Interviewer: What is the target?

Designer: It is 4a-hydroxytetrahydrobiopterin dehydratase from Pichia, or possibly one domain of it. The site is a mostly helical surface mixing hydrophobic and charged side chains. All structures and outcomes here come from a structural model, so they are plausible but untested predictions.

Interviewer: The target sequence is: MKLNALQIKTLAAAVPKWQFVPAITDNACDKLTRKYQFRSFEESWCFLTRVAMKSHKLGHHPLIKNLYNVVELELTTHNVQGLSELDFKMAKSIEKAANQLGVKD

The starting nanobody, numbered sequentially along its chain, is: QVQLVESGGGLVQPGGSLRLSCVDSRSIISKSFSNWYRQAPGKERELVAALLTSGDTFYADSVKGRFTISRDNAKNTVYLQMRDLKPEDTAVYYCNLVPNDPNEESPWGQGTQVTVSS

A model of the two together, with the target as the first chain:
């Protein structure tokens, strides 16, 4: 179910390091975004492997962009054309995985 | 008029427990996010816990593992069970509902004081 603006504001407080990016055009969806920097390529792919497992378990998959030790993630729910509870649940799970690996930011 | 009435606050020693209650006269809890916020003197109001319509929960890091949010739809009541209370938990606690219907108002309670001190 698509979240309304006040629901998004409520849940954004629970994942404060994730950025809300509103849709700019009619064809775009609202997104949650997050950028991570790890100490090495190996560490970034340890993180991404955990993200892949969490994504499979939840049935919800981020857009993943990786270059060397930098990972950028985007979450949205296409079939509701916006954000759903799954985006925030996934963001919370991803942040936990990053903290367990000792990410700085 | 929509009213949320919080109760269960009070003075408690560090390490103690309290259970806050919030009664919703409109019976919209089952169609809303149910939230607890708190505001300490001189600070901004902060989200403590959220209970989504799906039953999923979110907690502030500062209370994770110590606080539990729940609801009883039959009683139109939202609860916050607080355990292992610390002086930094001292605040006015507010109940808030955010309806799934964006045309519905998002009601707030008047607040209940929780004081944790020796």
């Amino acid at each position: 179910m698509k979240l309304n603006a006040l629901q998004i504001k409520t849940l954004a407080a629970a994942v404060p390091k994730w950025q809300f990016v509103p849709a700019i055009t009619d064809n775009a969806c609202d997104k949650l975004t997050r950028k991570y920097q790890f100490r090495s390529f190996e560490e970034s792919w340890c993180f991404l492997t955990r993200v892949a497992m969490k994504s499979h378990k939840l049935g919800h998959h981020p857009l993943i962009k990786n270059l060397y030790n930098v990972v950028e993630l985007e979450l949205t729910t296409h079939n509701v054309q916006g954000l759903s509870e799954l985006d925030f649940k996934m963001a919370k799970s991803i942040e936990k995985a990053a903290n367990q690996l000792g990410v700085k930011d | 008029q929509v009213q949320l009435v919080e109760s269960g606050g009070g003075l408690v020693q560090p390490g103690g427990s309290l259970r806050l209650s919030c009664v919703d006269s409109r019976s919209i809890i089952s169609k809303s996010f149910s939230n607890w916020y708190r505001q300490a003197p001189g600070k901004e109001r902060e989200l403590v816990a959220a209970l989504l319509t799906s039953g999923d929960t979110f907690y502030a890091d500062s209370v994770k593992g110590r606080f539990t949010i729940s609801r009883d739809n039959a009683k139109n009541t939202v609860y916050l069970q607080m355990r292992d209370l610390k002086p930094e938990d001292t605040a006015v606690y507010y109940c808030n509902l955010v309806p799934n219907d964006p045309n519905e108002e998002s009601p707030w309670g008047q607040g209940t004081q929780v004081t944790v001190s020796s």

Round one makes the binder mutations F33H, S54Y and D56Q. What happens?

Designer: F33, in CDR1, rests on target Q7, L11 and E85. In CDR2, S54 hydrogen-bonds to target E85, while D56 sits near that like charge and forms a salt bridge with target K89. The combination is computed to be strongly unfavorable. The model finds no reliable pose, so no single mutation can be blamed.

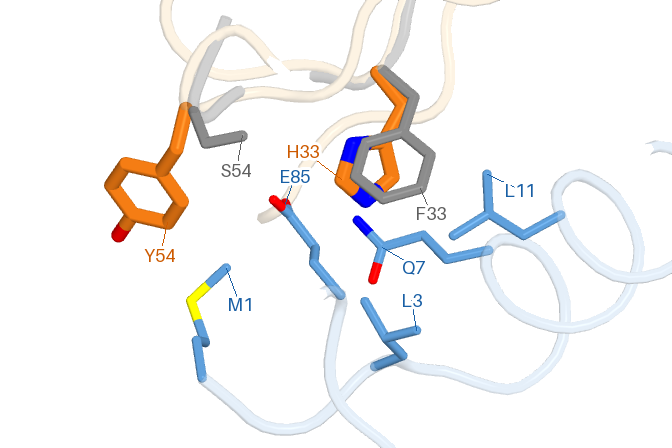
F33H and S54Y overlaid on the earlier pose near target Q7, L11 and E85, with old side chains gray, new ones orange and target residues blue. Here and below, any dashes link polar atoms that lie close in one sampled model; only those that persist from model to model count as bonds in the text.

Interviewer: What about L52I, S54R and F58L, all in CDR2?

Designer: L52 touches target L11 and E85, S54 bonds to E85, and F58 lies against target L11, A14, F88 and K92. This set is also computed to be very unfavorable, with no trustworthy placement. Leucine may cover that broad patch less well than an aromatic ring.

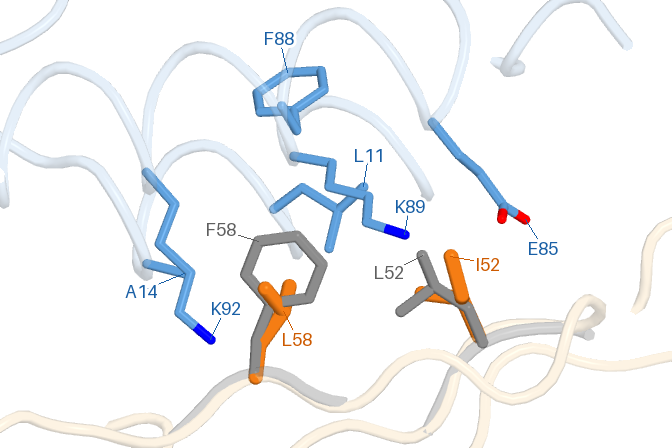
F58L and L52I overlaid on the earlier pose near target L11, A14, E85 and F88.

Interviewer: And S54R alone?

Designer: Replacing the serine that bonds to target E85 is computed to be unfavorable. Arginine only grazes E85. Despite the opposite charges, its long side chain apparently fails to replace the short hydrogen bond.

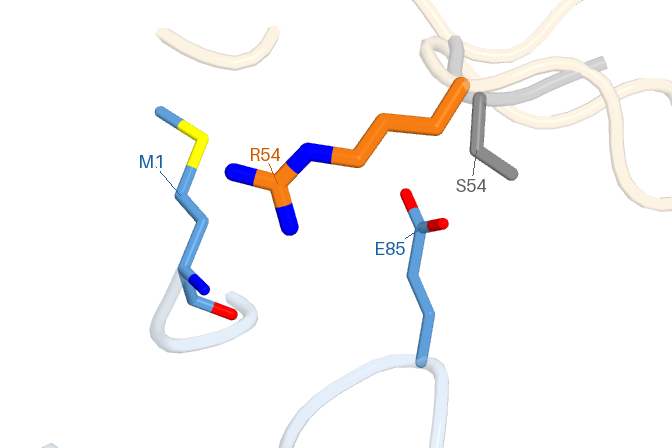
S54R beside target M1 and E85.

Interviewer: How do S54D, F58Y and S106D fare?

Designer: They alter the bond to target E85, the ring on the hydrophobic patch, and a CDR3 serine that skims target L6. The computed result is heavily unfavorable, and the pose is uncertain. An aspartate beside E85 could be repelled, though that effect isn't isolated.

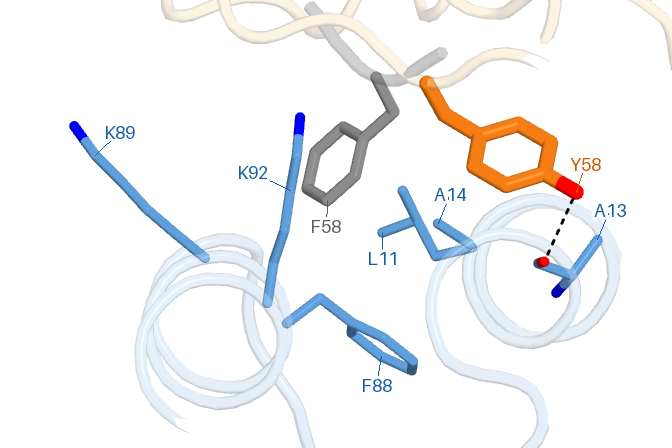
F58Y among target L11, A14, F88 and K92.

Interviewer: Round five brings S54P, T57L and F58I.

Designer: Besides the S54 bond and the F58 ring, this involves T57, whose contact is a backbone hydrogen bond with target K92. Together they are computed to be sharply unfavorable. No dependable pose emerges; proline might distort CDR2, and isoleucine lacks the ring's flat face.

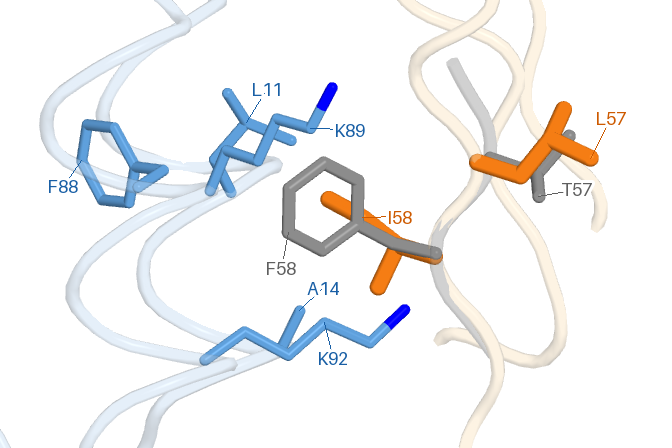
F58I and T57L overlaid on the earlier pose near target L11, F88 and K92.

Interviewer: What does D56N do to the starting design?

Designer: D56 is attracted by target K89 but lies close to negative E85. Neutralizing it is computed to be favorable, making this the current lead. N56 gives up the salt bridge and hydrogen-bonds to E85, probably relieving repulsion. Binder F58 gains target K89 and binder D61 pairs with target K92, while F33 leaves E85.

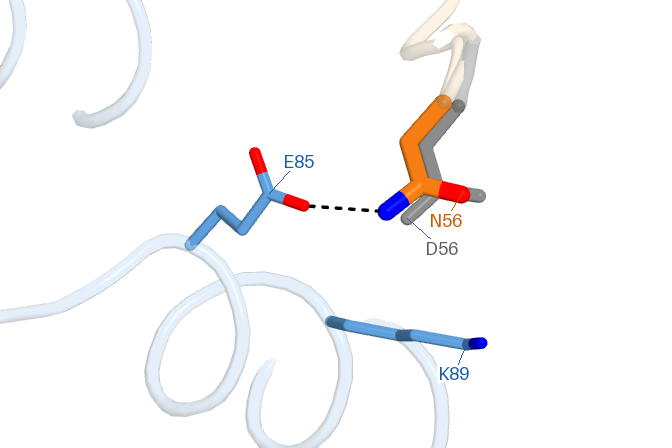
D56N with target E85 and K89.

Interviewer: Next come F33W, N56D and V98I.

Designer: F33 now touches target Q7 and L11, N56 bonds to target E85, and V98, in CDR3, meets target L6 and Q7. The trio is computed to be favorable and becomes the current lead. W33 spans target L3, Q7, L11 and E85, while I98 and framework L47 reach target T10, with I98 also on L6. D56 regains both the K89 salt bridge and its acidic neighbor, and the D61 bridge goes. Fuller packing may outweigh the restored repulsion, but the contributions can't be separated.

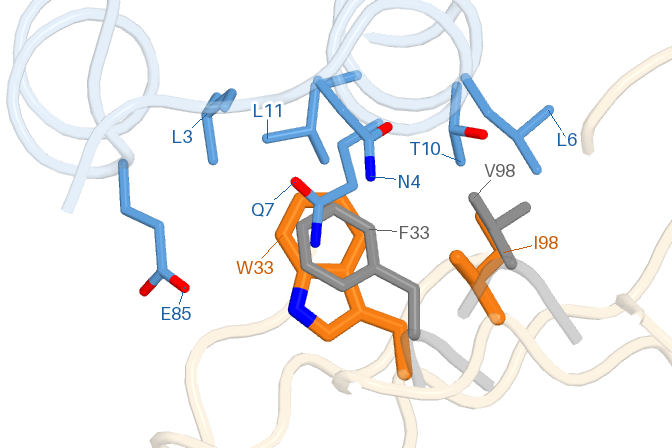
F33W and V98I against target L3, L6, Q7, T10, L11 and E85.

Interviewer: What follows from L52V, T57V and I98V?

Designer: L52 contacts target L11 and E85, T57 has its backbone bond with target K92, and I98 covers target L6 and T10. The round is computed to be markedly unfavorable. V52 loses L11, V57 makes no lasting contact, and V98 loses T10. Shorter side chains at 52 and 98 plausibly leave the helix less well covered.

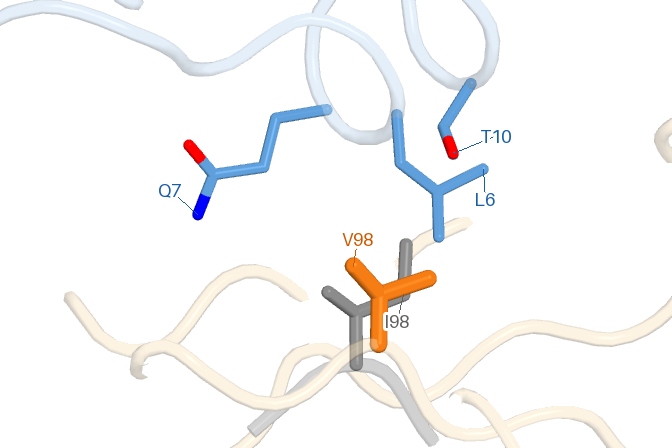
I98V near target L6, Q7 and T10.

Interviewer: And W33F, A50L and D56E?

Designer: W33 spans target L3, Q7, L11 and E85, A50 in CDR2 brushes target T10 and L11, and D56 pairs with target K89. By a wide margin, this is computed to be unfavorable. Yet F33 keeps the same partners, L50 presses on T10 and L11, and E56 bridges to target K89 and K92. Although binder L47 loses T10, the contacts don't explain so large a drop.

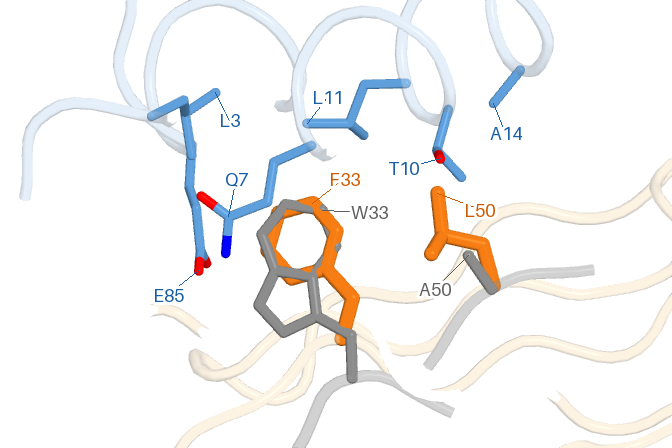
W33F and A50L near target Q7, T10, L11 and E85.

Interviewer: Round ten has A50N, T57R and P102N.

Designer: A50 lightly meets target T10 and L11, T57 has the backbone bond with target K92, and P102 in CDR3 hardly reaches target N4. The computed effect is strongly unfavorable, without a credible pose. Arginine near a lysine may be repelled, or losing proline may loosen the loop.

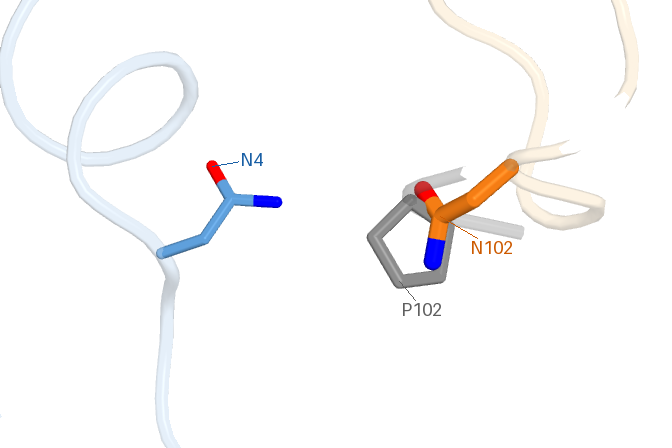
P102N overlaid on the earlier pose beside target N4.

Interviewer: What about W33L by itself?

Designer: That removes the large ring lying across target L3, Q7, L11 and E85, and is computed to be very unfavorable. L33 touches target Q7, T10 and L11 but misses L3 and E85. With only one mutation, this suggests that tryptophan's broad surface matters.

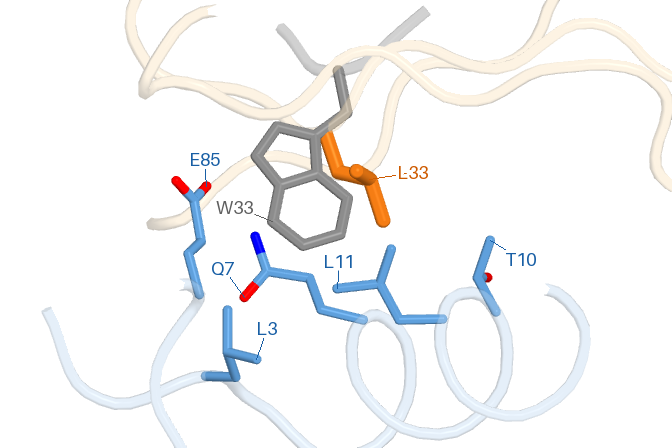
W33L with target L3, Q7, T10, L11 and E85.

Interviewer: Then W33F, D56H and Y59N?

Designer: These replace the same ring, the salt bridge to target K89, and a CDR2 tyrosine that just reaches target A14. A large unfavorable change is computed. F33 retains tryptophan's partners, H56 touches K89 without a salt bridge, and N59 grazes target K92. Binder T57 loses its backbone bond, so weaker anchoring at the lysines may contribute.

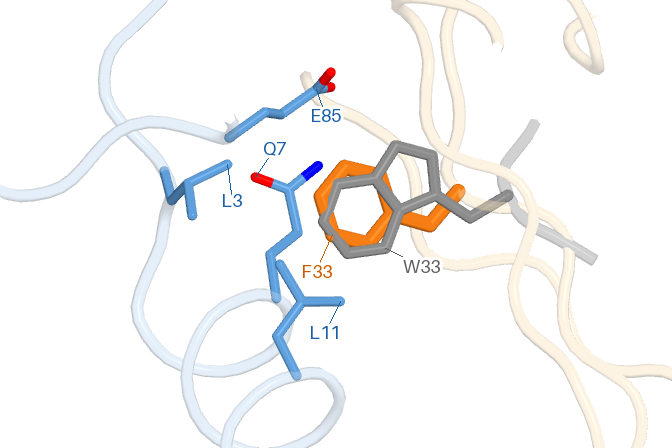
W33F against target L3, Q7, L11 and E85.

Interviewer: How do I29L, T57D and D101N turn out?

Designer: I29 in CDR1 and D101 in CDR3 have no persistent target contact, while T57 has its backbone bond with target K92. The set is computed to be favorable and is carried forward as the current lead. D57 keeps the bond, and L29 and N101 stay clear of the target. The contacts leave the gain unexplained, though a negative charge near K92 could help.

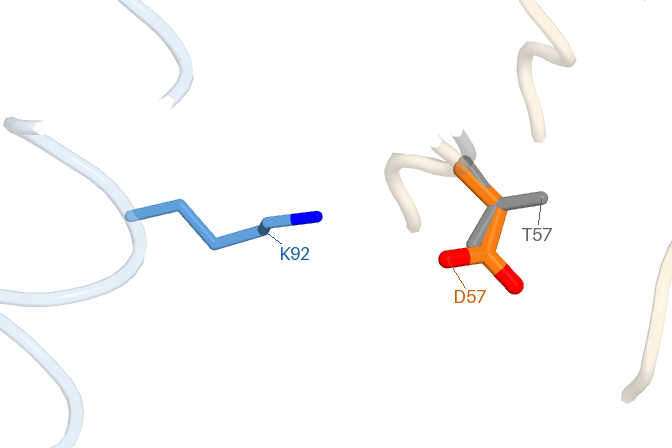
T57D beside target K92.

Interviewer: What happens with D56P, F58L and Y59R?

Designer: D56 pairs with target K89, F58 covers target L11, A14, F88, K89 and K92, and Y59 skims A14. This is computed to be deeply unfavorable, and the model cannot place the binder reliably. Losing both the charge and the ring may undo CDR2's grip.

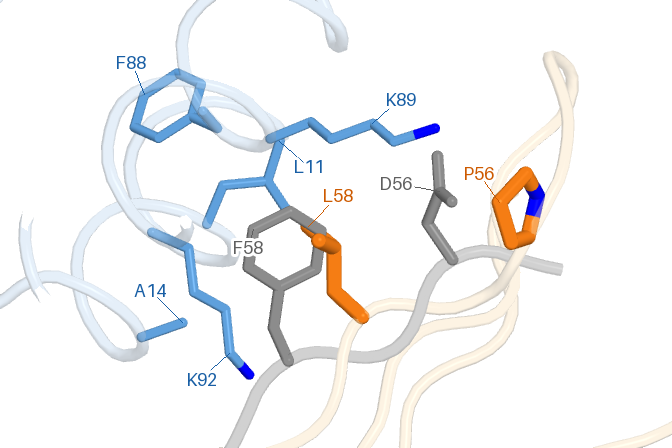
F58L and D56P overlaid on the earlier pose near target L11, F88, K89 and K92.

Interviewer: And D57T, I98V and N101D?

Designer: D57 has the backbone bond with target K92, I98 touches target L6 and T10, and N101 has no regular partner. Restoring the starting residues is computed to be unfavorable. T57 keeps the bond and D101 stays clear, but V98 loses T10, which W33 picks up. Reduced packing at 98 or the shifted charges could be responsible.

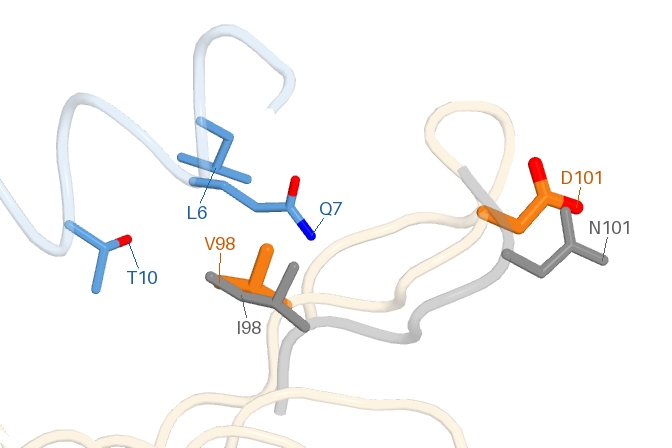
I98V and N101D, with target L6, Q7 and T10.

Interviewer: What of N35G, L52S and Y59G?

Designer: N35 in CDR1 just meets target T10, L52 rests on target L11 and E85, and Y59 brushes target A14. Trimming them is computed to be severely unfavorable, with no convincing pose. It probably removes packing and makes the loops more flexible.

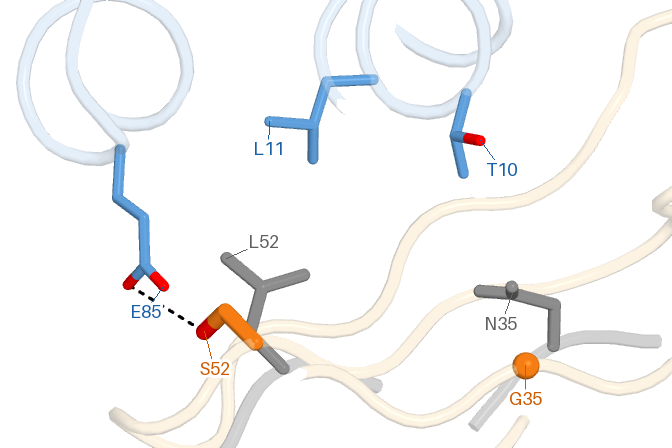
L52S and N35G overlaid on the earlier pose near target T10, L11 and E85.

Interviewer: Which design is best overall?

Designer: The one from round thirteen, carrying I29L, F33W, T57D, V98I and D101N. It is computed to be far more favorable than the start, and its interface is predicted with confidence.

Its sequence is: QVQLVESGGGLVQPGGSLRLSCVDSRSILSKSWSNWYRQAPGKERELVAALLTSGDDFYADSVKGRFTISRDNAKNTVYLQMRDLKPEDTAVYYCNLIPNNPNEESPWGQGTQVTVSS

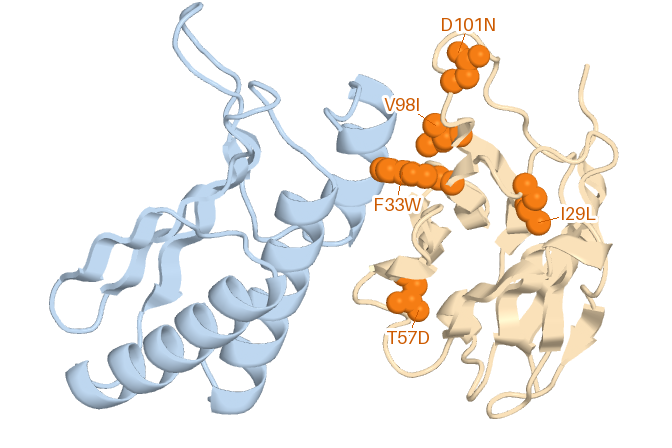
The final complex, with the target pale blue, the binder pale orange and side chains that differ from the start as orange spheres.

Interviewer: So what does this target want from a binder?

Designer: The predictions favor broad hydrophobic cover: W33 across target L3, Q7, L11 and E85, I98 on target L6 and T10, L47 on target T10 and A13, and L52 on target L11 and E85. They favor phenylalanine at 58, over target L11, A14, F88 and the nearby lysines, though it is only ever replaced alongside other mutations.

At the charged edge, they favor serine over arginine at 54 and a backbone bond from 57 to target K92. Position 56 is a compromise: aspartate pairs with target K89 in the best design, while asparagine suits target E85 and does better in the starting background.

They argue against shrinking the main hydrophobic side chains, and against combinations that put proline or glycine into CDR2. Extra salt bridges alone don't guarantee a better predicted design.